Q: The target is a CheW-like domain-containing protein from a Chloroflexota bacterium: MRVIFEDVVVPDVGSLDLSVPATPEIRISAVRARQLVGIYMGNYVGLFLHGQTLDELVVREDRVYWRVPVILSRGRQGRIGIVGAVDVDADTGELMLDDLLIAEIKENARNLTTRQALEPVG

The starting binder is an antibody Fv: VH: QVQLQESGPGLVKPSETLSLTCTVSGGSISSGNAFLGWIRQPPGKGLEWIGSIDFEGITNYNPSLKSRVTISVDTSKNQFSLKMNSMTAADTAVYYCAREDFPSEDDYYDRDSERKFYWGQGTLVTVSS VL: QSALTQPPSVSGAPGQRVAISCTGSSANTGSIAYVHWYQQLPRTAPKLLIYGADRRPSGVPDRFSGSQSGTSASLVITGLQPEDEADYFCQSVRGNVGSLVFGTGTKVTVL

Co-folded model of the target and the binder:
Amino acid sequence: MRVIFEDVVVPDVGSLDLSVPATPEIRISAVRARQLVGIYMGNYVGLFLHGQTLDELVVREDRVYWRVPVILSRGRQGRIGIVGAVDVDADTGELMLDDLLIAEIKENARNLTTRQALEPVG
Amino acid sequence: QVQLQESGPGLVKPSETLSLTCTVSGGSISSGNAFLGWIRQPPGKGLEWIGSIDFEGITNYNPSLKSRVTISVDTSKNQFSLKMNSMTAADTAVYYCAREDFPSEDDYYDRDSERKFYWGQGTLVTVSS
Amino acid sequence: QSALTQPPSVSGAPGQRVAISCTGSSANTGSIAYVHWYQQLPRTAPKLLIYGADRRPSGVPDRFSGSQSGTSASLVITGLQPEDEADYFCQSVRGNVGSLVFGTGTKVTVL
Repeated sequence: MRVIFEDVVVPDVGSLDLSVPATPEIRISAVRARQLVGIYMGNYVGLFLHGQTLDELVVREDRVYWRVPVILSRGRQGRIGIVGAVDVDADTGELMLDDLLIAEIKENARNLTTRQALEPVG
Repeated sequence: QVQLQESGPGLVKPSETLSLTCTVSGGSISSGNAFLGWIRQPPGKGLEWIGSIDFEGITNYNPSLKSRVTISVDTSKNQFSLKMNSMTAADTAVYYCAREDFPSEDDYYDRDSERKFYWGQGTLVTVSS
Repeated sequence: QSALTQPPSVSGAPGQRVAISCTGSSANTGSIAYVHWYQQLPRTAPKLLIYGADRRPSGVPDRFSGSQSGTSASLVITGLQPEDEADYFCQSVRGNVGSLVFGTGTKVTVL
């Protein structure tokens, strides 16, 4: 698991000052964060959008997030590519979504492949 | 087979608190990717989502009801519950409990895994003096 | 705004095709999220009919189909049968998983 610090001042030369929450609370597992992103994306943003296995924890402004990659994947064609990422608050499970992020994910998915709207008759 | 059954009073006086319980059979309330929810339907009208809770205790509430609603889970009894304070005549409705199961992560690449949504039979709650 | 708009009623004779629209606010990204559809027979609980705009669960006949484009979704019933007389609701989310919003509902009448 990698830990990424965002919004940190990094000097050219000298001491690096990292702020870590004194008692960070992880109440939402990495697996659950992936599930929440996958559920939202696949059900409400685009067919074949999934959360990917993650290996990144993000520390930003004294909060901790799971960074969940979003992939476009079709059953018979397999994984096509990464179309974005969603940060999930590791304490509350809140998805850091806004209309711009959703629009970018939709656009990236559209650019990667011809949209296929049909599913096999079930 | 997962089945849901609501229980609680059918009559509530104005200003009192409604308390309903949903009992789940045929499957654990804490297994898989289940979302547990409450939805109501005033007589002759549409469906209104009240709120939901997941297996890790994450709750979401309808903003218009949030100030007077609490949803909780009791895994030892395989039950989840709704409490709604300050009931009025406008709250008269059929109350449904519901459960939505999403495919597990192992099934993400198995395109044939389907979504399951289970409803209780509904219980009429009348708010009257 | 907080509800998805559906026509209050549609009707058709047995064997005909009917369509039910579901329209969200265009204020967000210029499109609505994918919707799910539920069938509610009289005096019964709703039943999931279509999910992810156009996918059918096991046991749902192929005469039910869904589609979505822009801010509008549609449920189509072909080969209309008397047992299809019911209320139909679309459903989406606002902002987060588990935060549901339902459509206003459509009564289908079989003549």

Where do they meet?

A: Mainly along the target's helical stretch from R32 to V45. Heavy-chain acids pair with R32 and R34, while hydrophobic side chains from both chains cover I39, Y40 and Y44. H: and L: mark heavy- and light-chain residues, numbered sequentially along each chain; target residues have no prefix. All structures and outcomes here come from computation, not experiment.

Q: Does a candidate with D to W at position H:54 and Y to Q at position H:108 bind more tightly or more loosely than the start?

A: Neither; predicted affinity is about equal, so the start remains the incumbent. H:W54 trades a salt bridge with R32 for packing against it, and H:Q108 only grazes the target. The pose shifts, bringing H:Y109 against H50, R74 and G75, so gains and losses may cancel.

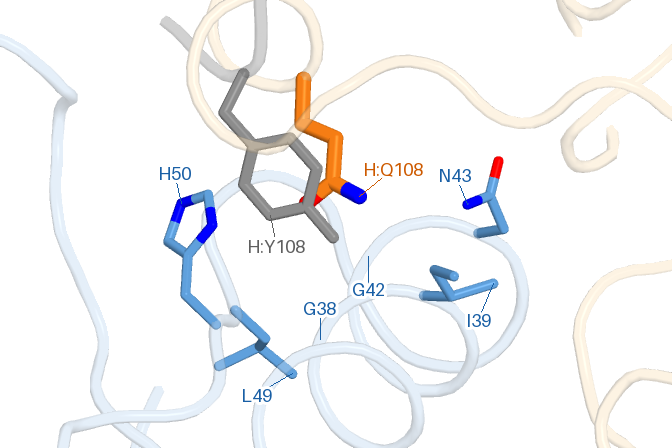
Y to Q at H:108 near G38, I39, G42, N43, L49 and H50, with the old side chain gray, the new orange and the target blue. Throughout, dashed lines are the polar contacts of just the one model drawn; only those that persist from model to model count as bonds in the text.

Q: Does F to V at position H:102 improve the fit?

A: No, predicted binding worsens. H:F102 rests on I39 and N43, whereas the valine candidate cannot be docked with confidence. Valine may be too short to replace the ring.

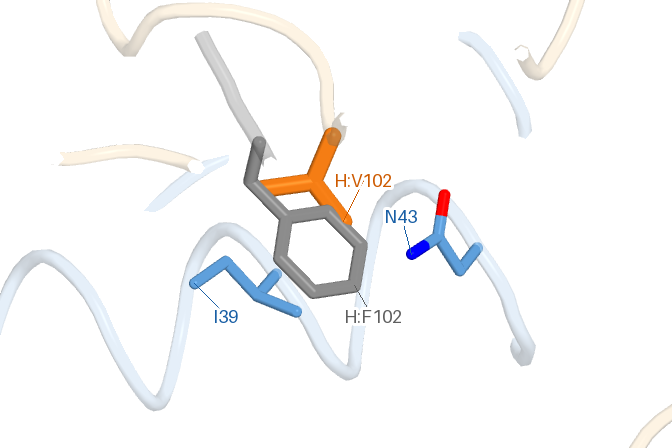
F to V at H:102, with I39 and N43.

Q: If built, would a candidate with A to Y at position L:33 beat the incumbent?

A: Probably not; it is predicted to fall short. L:A33 just brushes Y44, and tyrosine yields no reliable placement of the antibody. Crowding by the large ring is a possible cause.

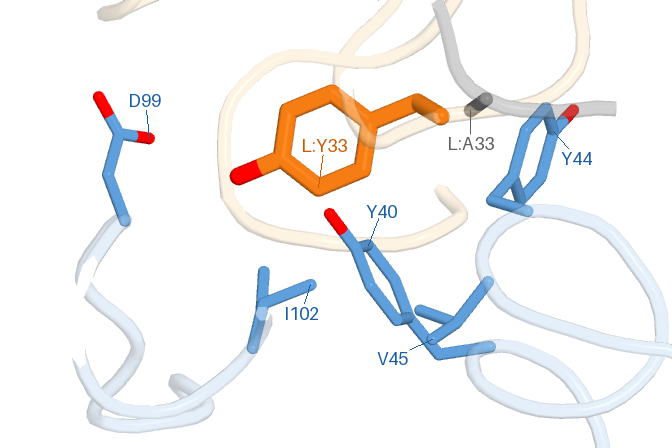
A to Y at L:33, among Y40, Y44, V45, D99 and I102.

Q: Does Y to R at position H:108 help, hurt or make no difference?

A: It helps predicted binding, and this candidate becomes the incumbent. The tyrosine hardly reached H50. Arginine hydrogen-bonds to H50 and the backbone of G38, L47 and L49, and lies against G42 and L47. Its long reach and multiple donors suit backbone carbonyls, apparently outweighing the packing that H:F55 and H:E56 lose at R32.

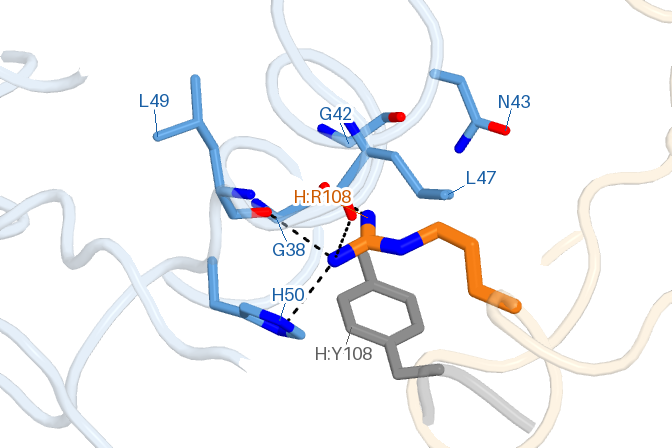
Y to R at H:108, with G38, G42, N43, L47, L49 and H50.

Q: Do G to N at position H:32 and F to L at position H:35 make a better, worse or equivalent binder?

A: A far worse one, by prediction. In the incumbent, the H:G32 backbone hydrogen-bonds to R32 and H:F35 covers L36 and I39. The candidate has no dependable pose, and either substitution could be responsible.

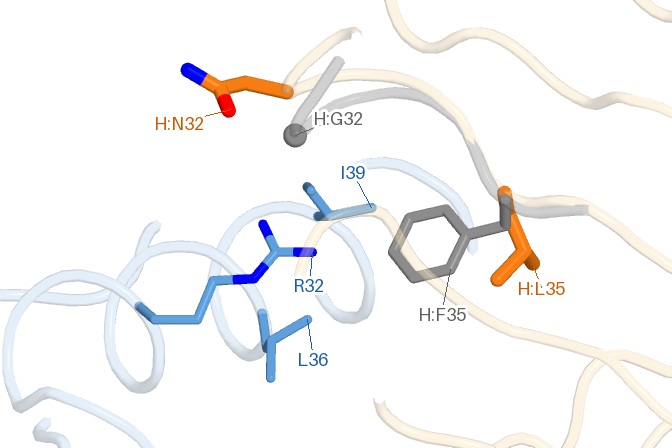
G to N at H:32 and F to L at H:35, overlaid on the earlier pose by R32, L36 and I39.

Q: Does T to H at position L:29 enhance affinity?

A: No, modelled affinity is comparable, and the incumbent stays. Histidine gives up threonine's hydrogen bond to D99, but L:S31 now bonds to that residue, perhaps compensating.

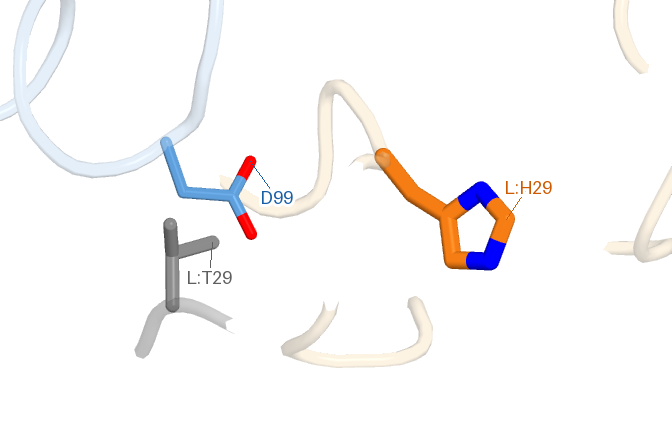
T to H at L:29, beside D99.

Q: Is binding tighter or looser with S to G at position L:26?

A: Neither; it is predicted to match the incumbent, which stays. Serine only skims D99, so there seems little to lose. Glycine makes no lasting contact, and L:S31 gains a hydrogen bond to D99.

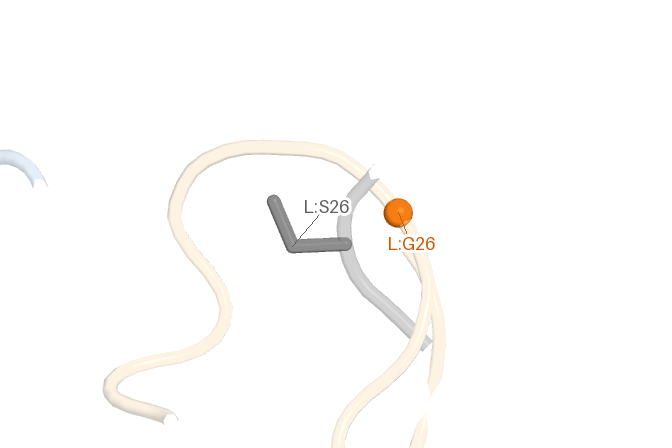
S to G at L:26, with no target residue close enough to show.

Q: Does F to L at position H:102 improve complementarity?

A: No, computed binding worsens. Leucine keeps I39 and N43 but loses Y44, which phenylalanine reaches in this incumbent. New contacts from H:E56 to R32 and H:P103 to N43 do not make up for it. Together with valine, this suggests the ring's breadth matters.

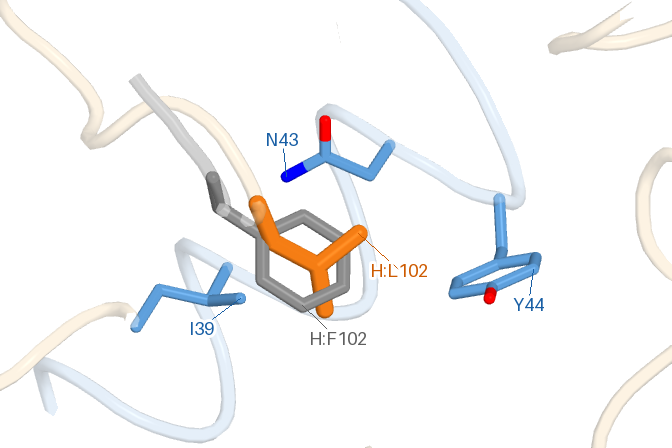
F to L at H:102, with I39, N43 and Y44.

Q: Would N to H at position H:33 with T to I at position L:29 beat the incumbent?

A: Probably not; the prediction falls far short. H:N33 had only a glancing contact with I39, and L:T29 bonded to D99. No convincing pose emerges, and those modest contacts neither explain the drop nor single out a culprit.

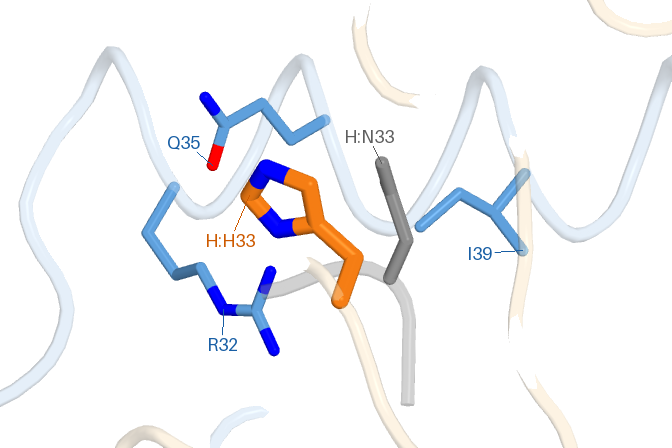
N to H at H:33, overlaid on the earlier pose near R32, Q35 and I39.

Q: How does V to P at position L:97 rate?

A: It is predicted to help, giving a new incumbent that retains H:R108. Proline keeps valine's packing on I39 and Y40 and adds L36. Nearby, L:G95 takes over from L:N96 in bonding to the backbone of target L95. The compact ring probably fits this hydrophobic patch while steadying the loop.

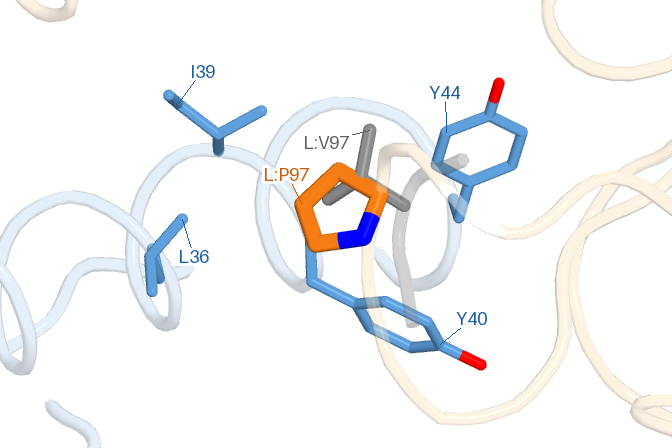
V to P at L:97, with L36, I39, Y40 and Y44.

Q: Is Y to E at position H:109 better, worse or equivalent?

A: Equivalent in the predictions, so it is not kept. Tyrosine lies on F48, R74 and G75 and hydrogen-bonds to H50 and the S73 backbone. Glutamate retains F48 and bonds to the G75 backbone. The contacts do not explain why losing the rest costs so little.

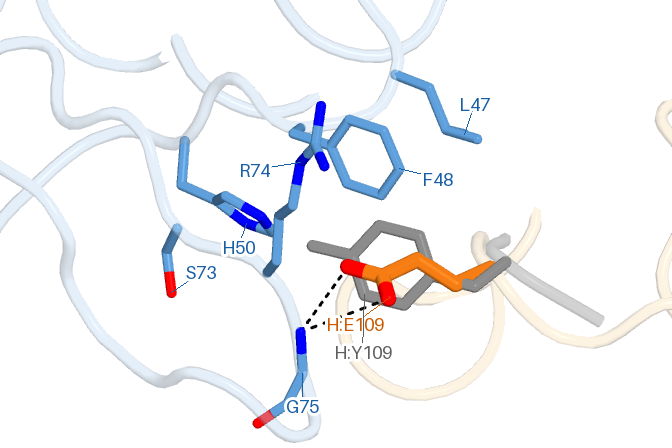
Y to E at H:109, among L47, F48, H50, S73, R74 and G75.

Q: Does G to L at position H:32 raise affinity?

A: No, predicted affinity is comparable, and the incumbent stands. The hydrogen bond to R32 survives, plausibly because it uses the binder's backbone, while other contacts reshuffle. Glycine is apparently not essential here.

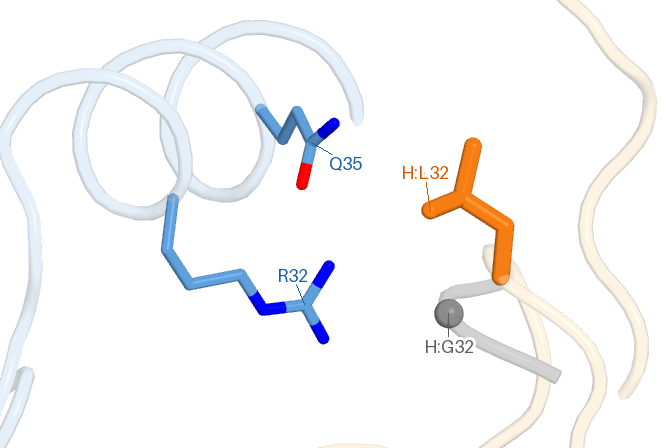
G to L at H:32, next to R32 and Q35.

Q: Do F to I at position H:102 and E to V at position H:105 tighten or loosen binding?

A: They loosen it greatly in the model. Isoleucine holds only I39, losing N43 and Y44. Valine forfeits glutamate's salt bridge to R34 and hydrogen bond to H50. The pose moves, and H:R108 stops packing against G42 and L47. Both substitutions may contribute.

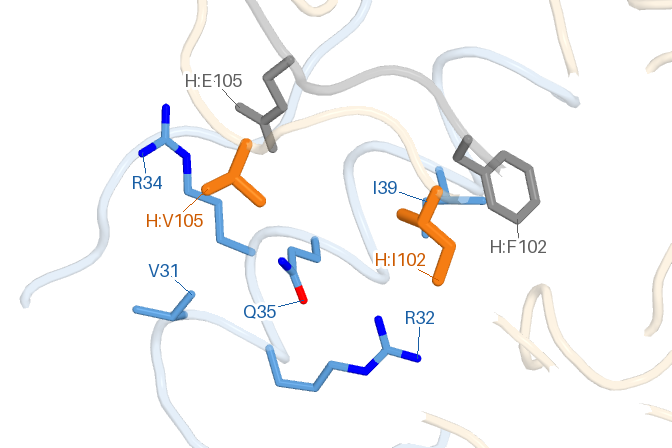
F to I at H:102 and E to V at H:105, with V31, R32, R34, Q35 and I39.

Q: Does P to S at position L:97 improve the fit?

A: No, predicted binding worsens sharply. Serine keeps none of proline's contacts with L36, I39 and Y40. The antibody shifts, breaking the R34 salt bridge and the contacts of H:E100 and H:F102 with Y44. A small polar group seems unable to anchor this patch.

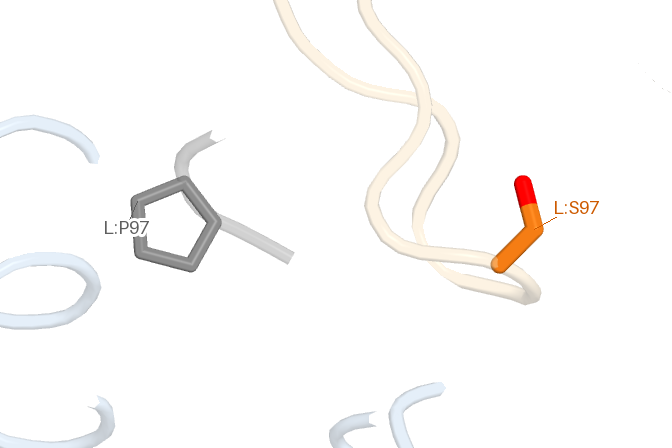
P to S at L:97, with no target residue within drawing distance.

Q: Would T to S at position L:29 with A to P at position L:33 beat the incumbent?

A: Most likely, by prediction, and both carry forward. Threonine has no stable contact in this incumbent, and serine merely brushes L100. Proline extends alanine's packing on Y44 to Y40 and I102, while L:S31 now engages the D99 backbone, A103 and K106. A compact ring may fit where tyrosine does not, though neither substitution is isolated.

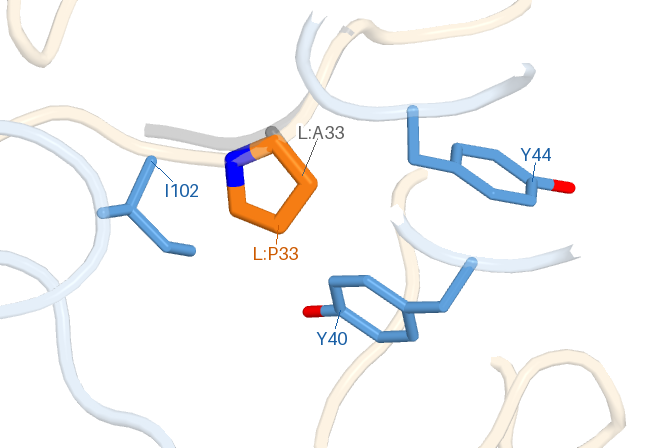
A to P at L:33, with Y40, Y44 and I102.

Q: Is E to Y at position H:105 helpful, harmful or neutral?

A: Harmful to predicted binding. Tyrosine swaps the R34 salt bridge for packing on I39. H:R108 also loses its G38 bond and L47 packing, and L:P33 leaves Y40. Added hydrophobic contact appears a poor trade for the charge pair.

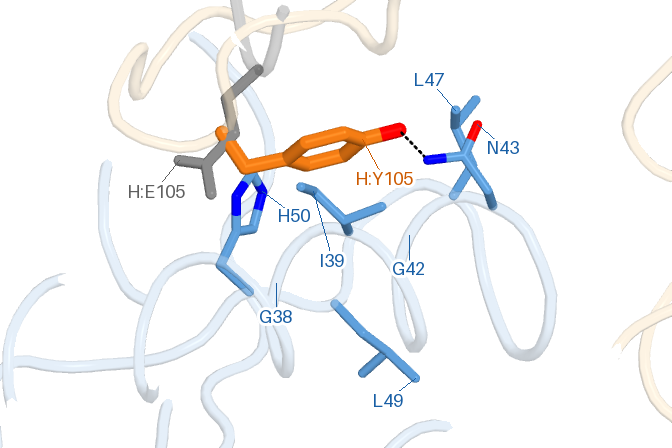
E to Y at H:105, with G38, I39, G42, N43, L47, L49 and H50.

Q: Which design comes out best?

A: The one carrying H:R108, L:S29, L:P33 and L:P97. It is predicted to bind far better than the start, with moderate confidence in its interface.

Its sequence is: VH: QVQLQESGPGLVKPSETLSLTCTVSGGSISSGNAFLGWIRQPPGKGLEWIGSIDFEGITNYNPSLKSRVTISVDTSKNQFSLKMNSMTAADTAVYYCAREDFPSEDDRYDRDSERKFYWGQGTLVTVSS VL: QSALTQPPSVSGAPGQRVAISCTGSSANSGSIPYVHWYQQLPRTAPKLLIYGADRRPSGVPDRFSGSQSGTSASLVITGLQPEDEADYFCQSVRGNPGSLVFGTGTKVTVL

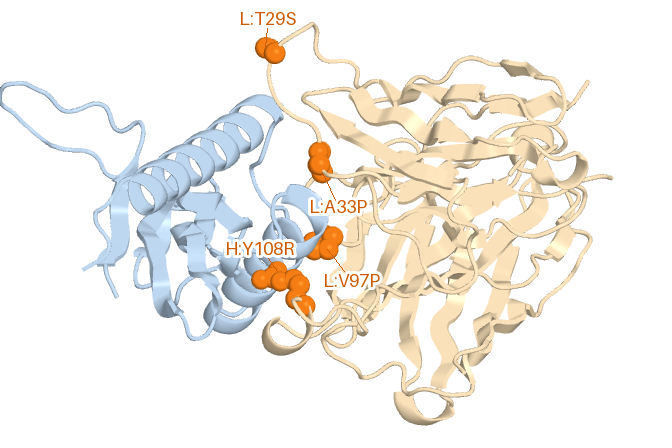
The final complex, with the target pale blue, the binder pale orange and the side chains changed from the start as orange spheres.

Q: What does this target want from a binder?

A: The predictions favor hydrophobic cover over L36, I39, Y40 and Y44: phenylalanine at H:102, proline at L:97 and, on paired evidence, proline at L:33 with serine at L:29. Around that core they favor arginine at H:108 for the target's backbone carbonyls and glutamate at H:105 for R34. L:Y34 and L:H36 also hold Y44, though neither is varied.

Positions H:32, H:109, L:26 and L:29 tolerate some change. The predictions argue against smaller aliphatic side chains at H:102, serine at L:97, tyrosine at L:33, and giving up the acid at H:105.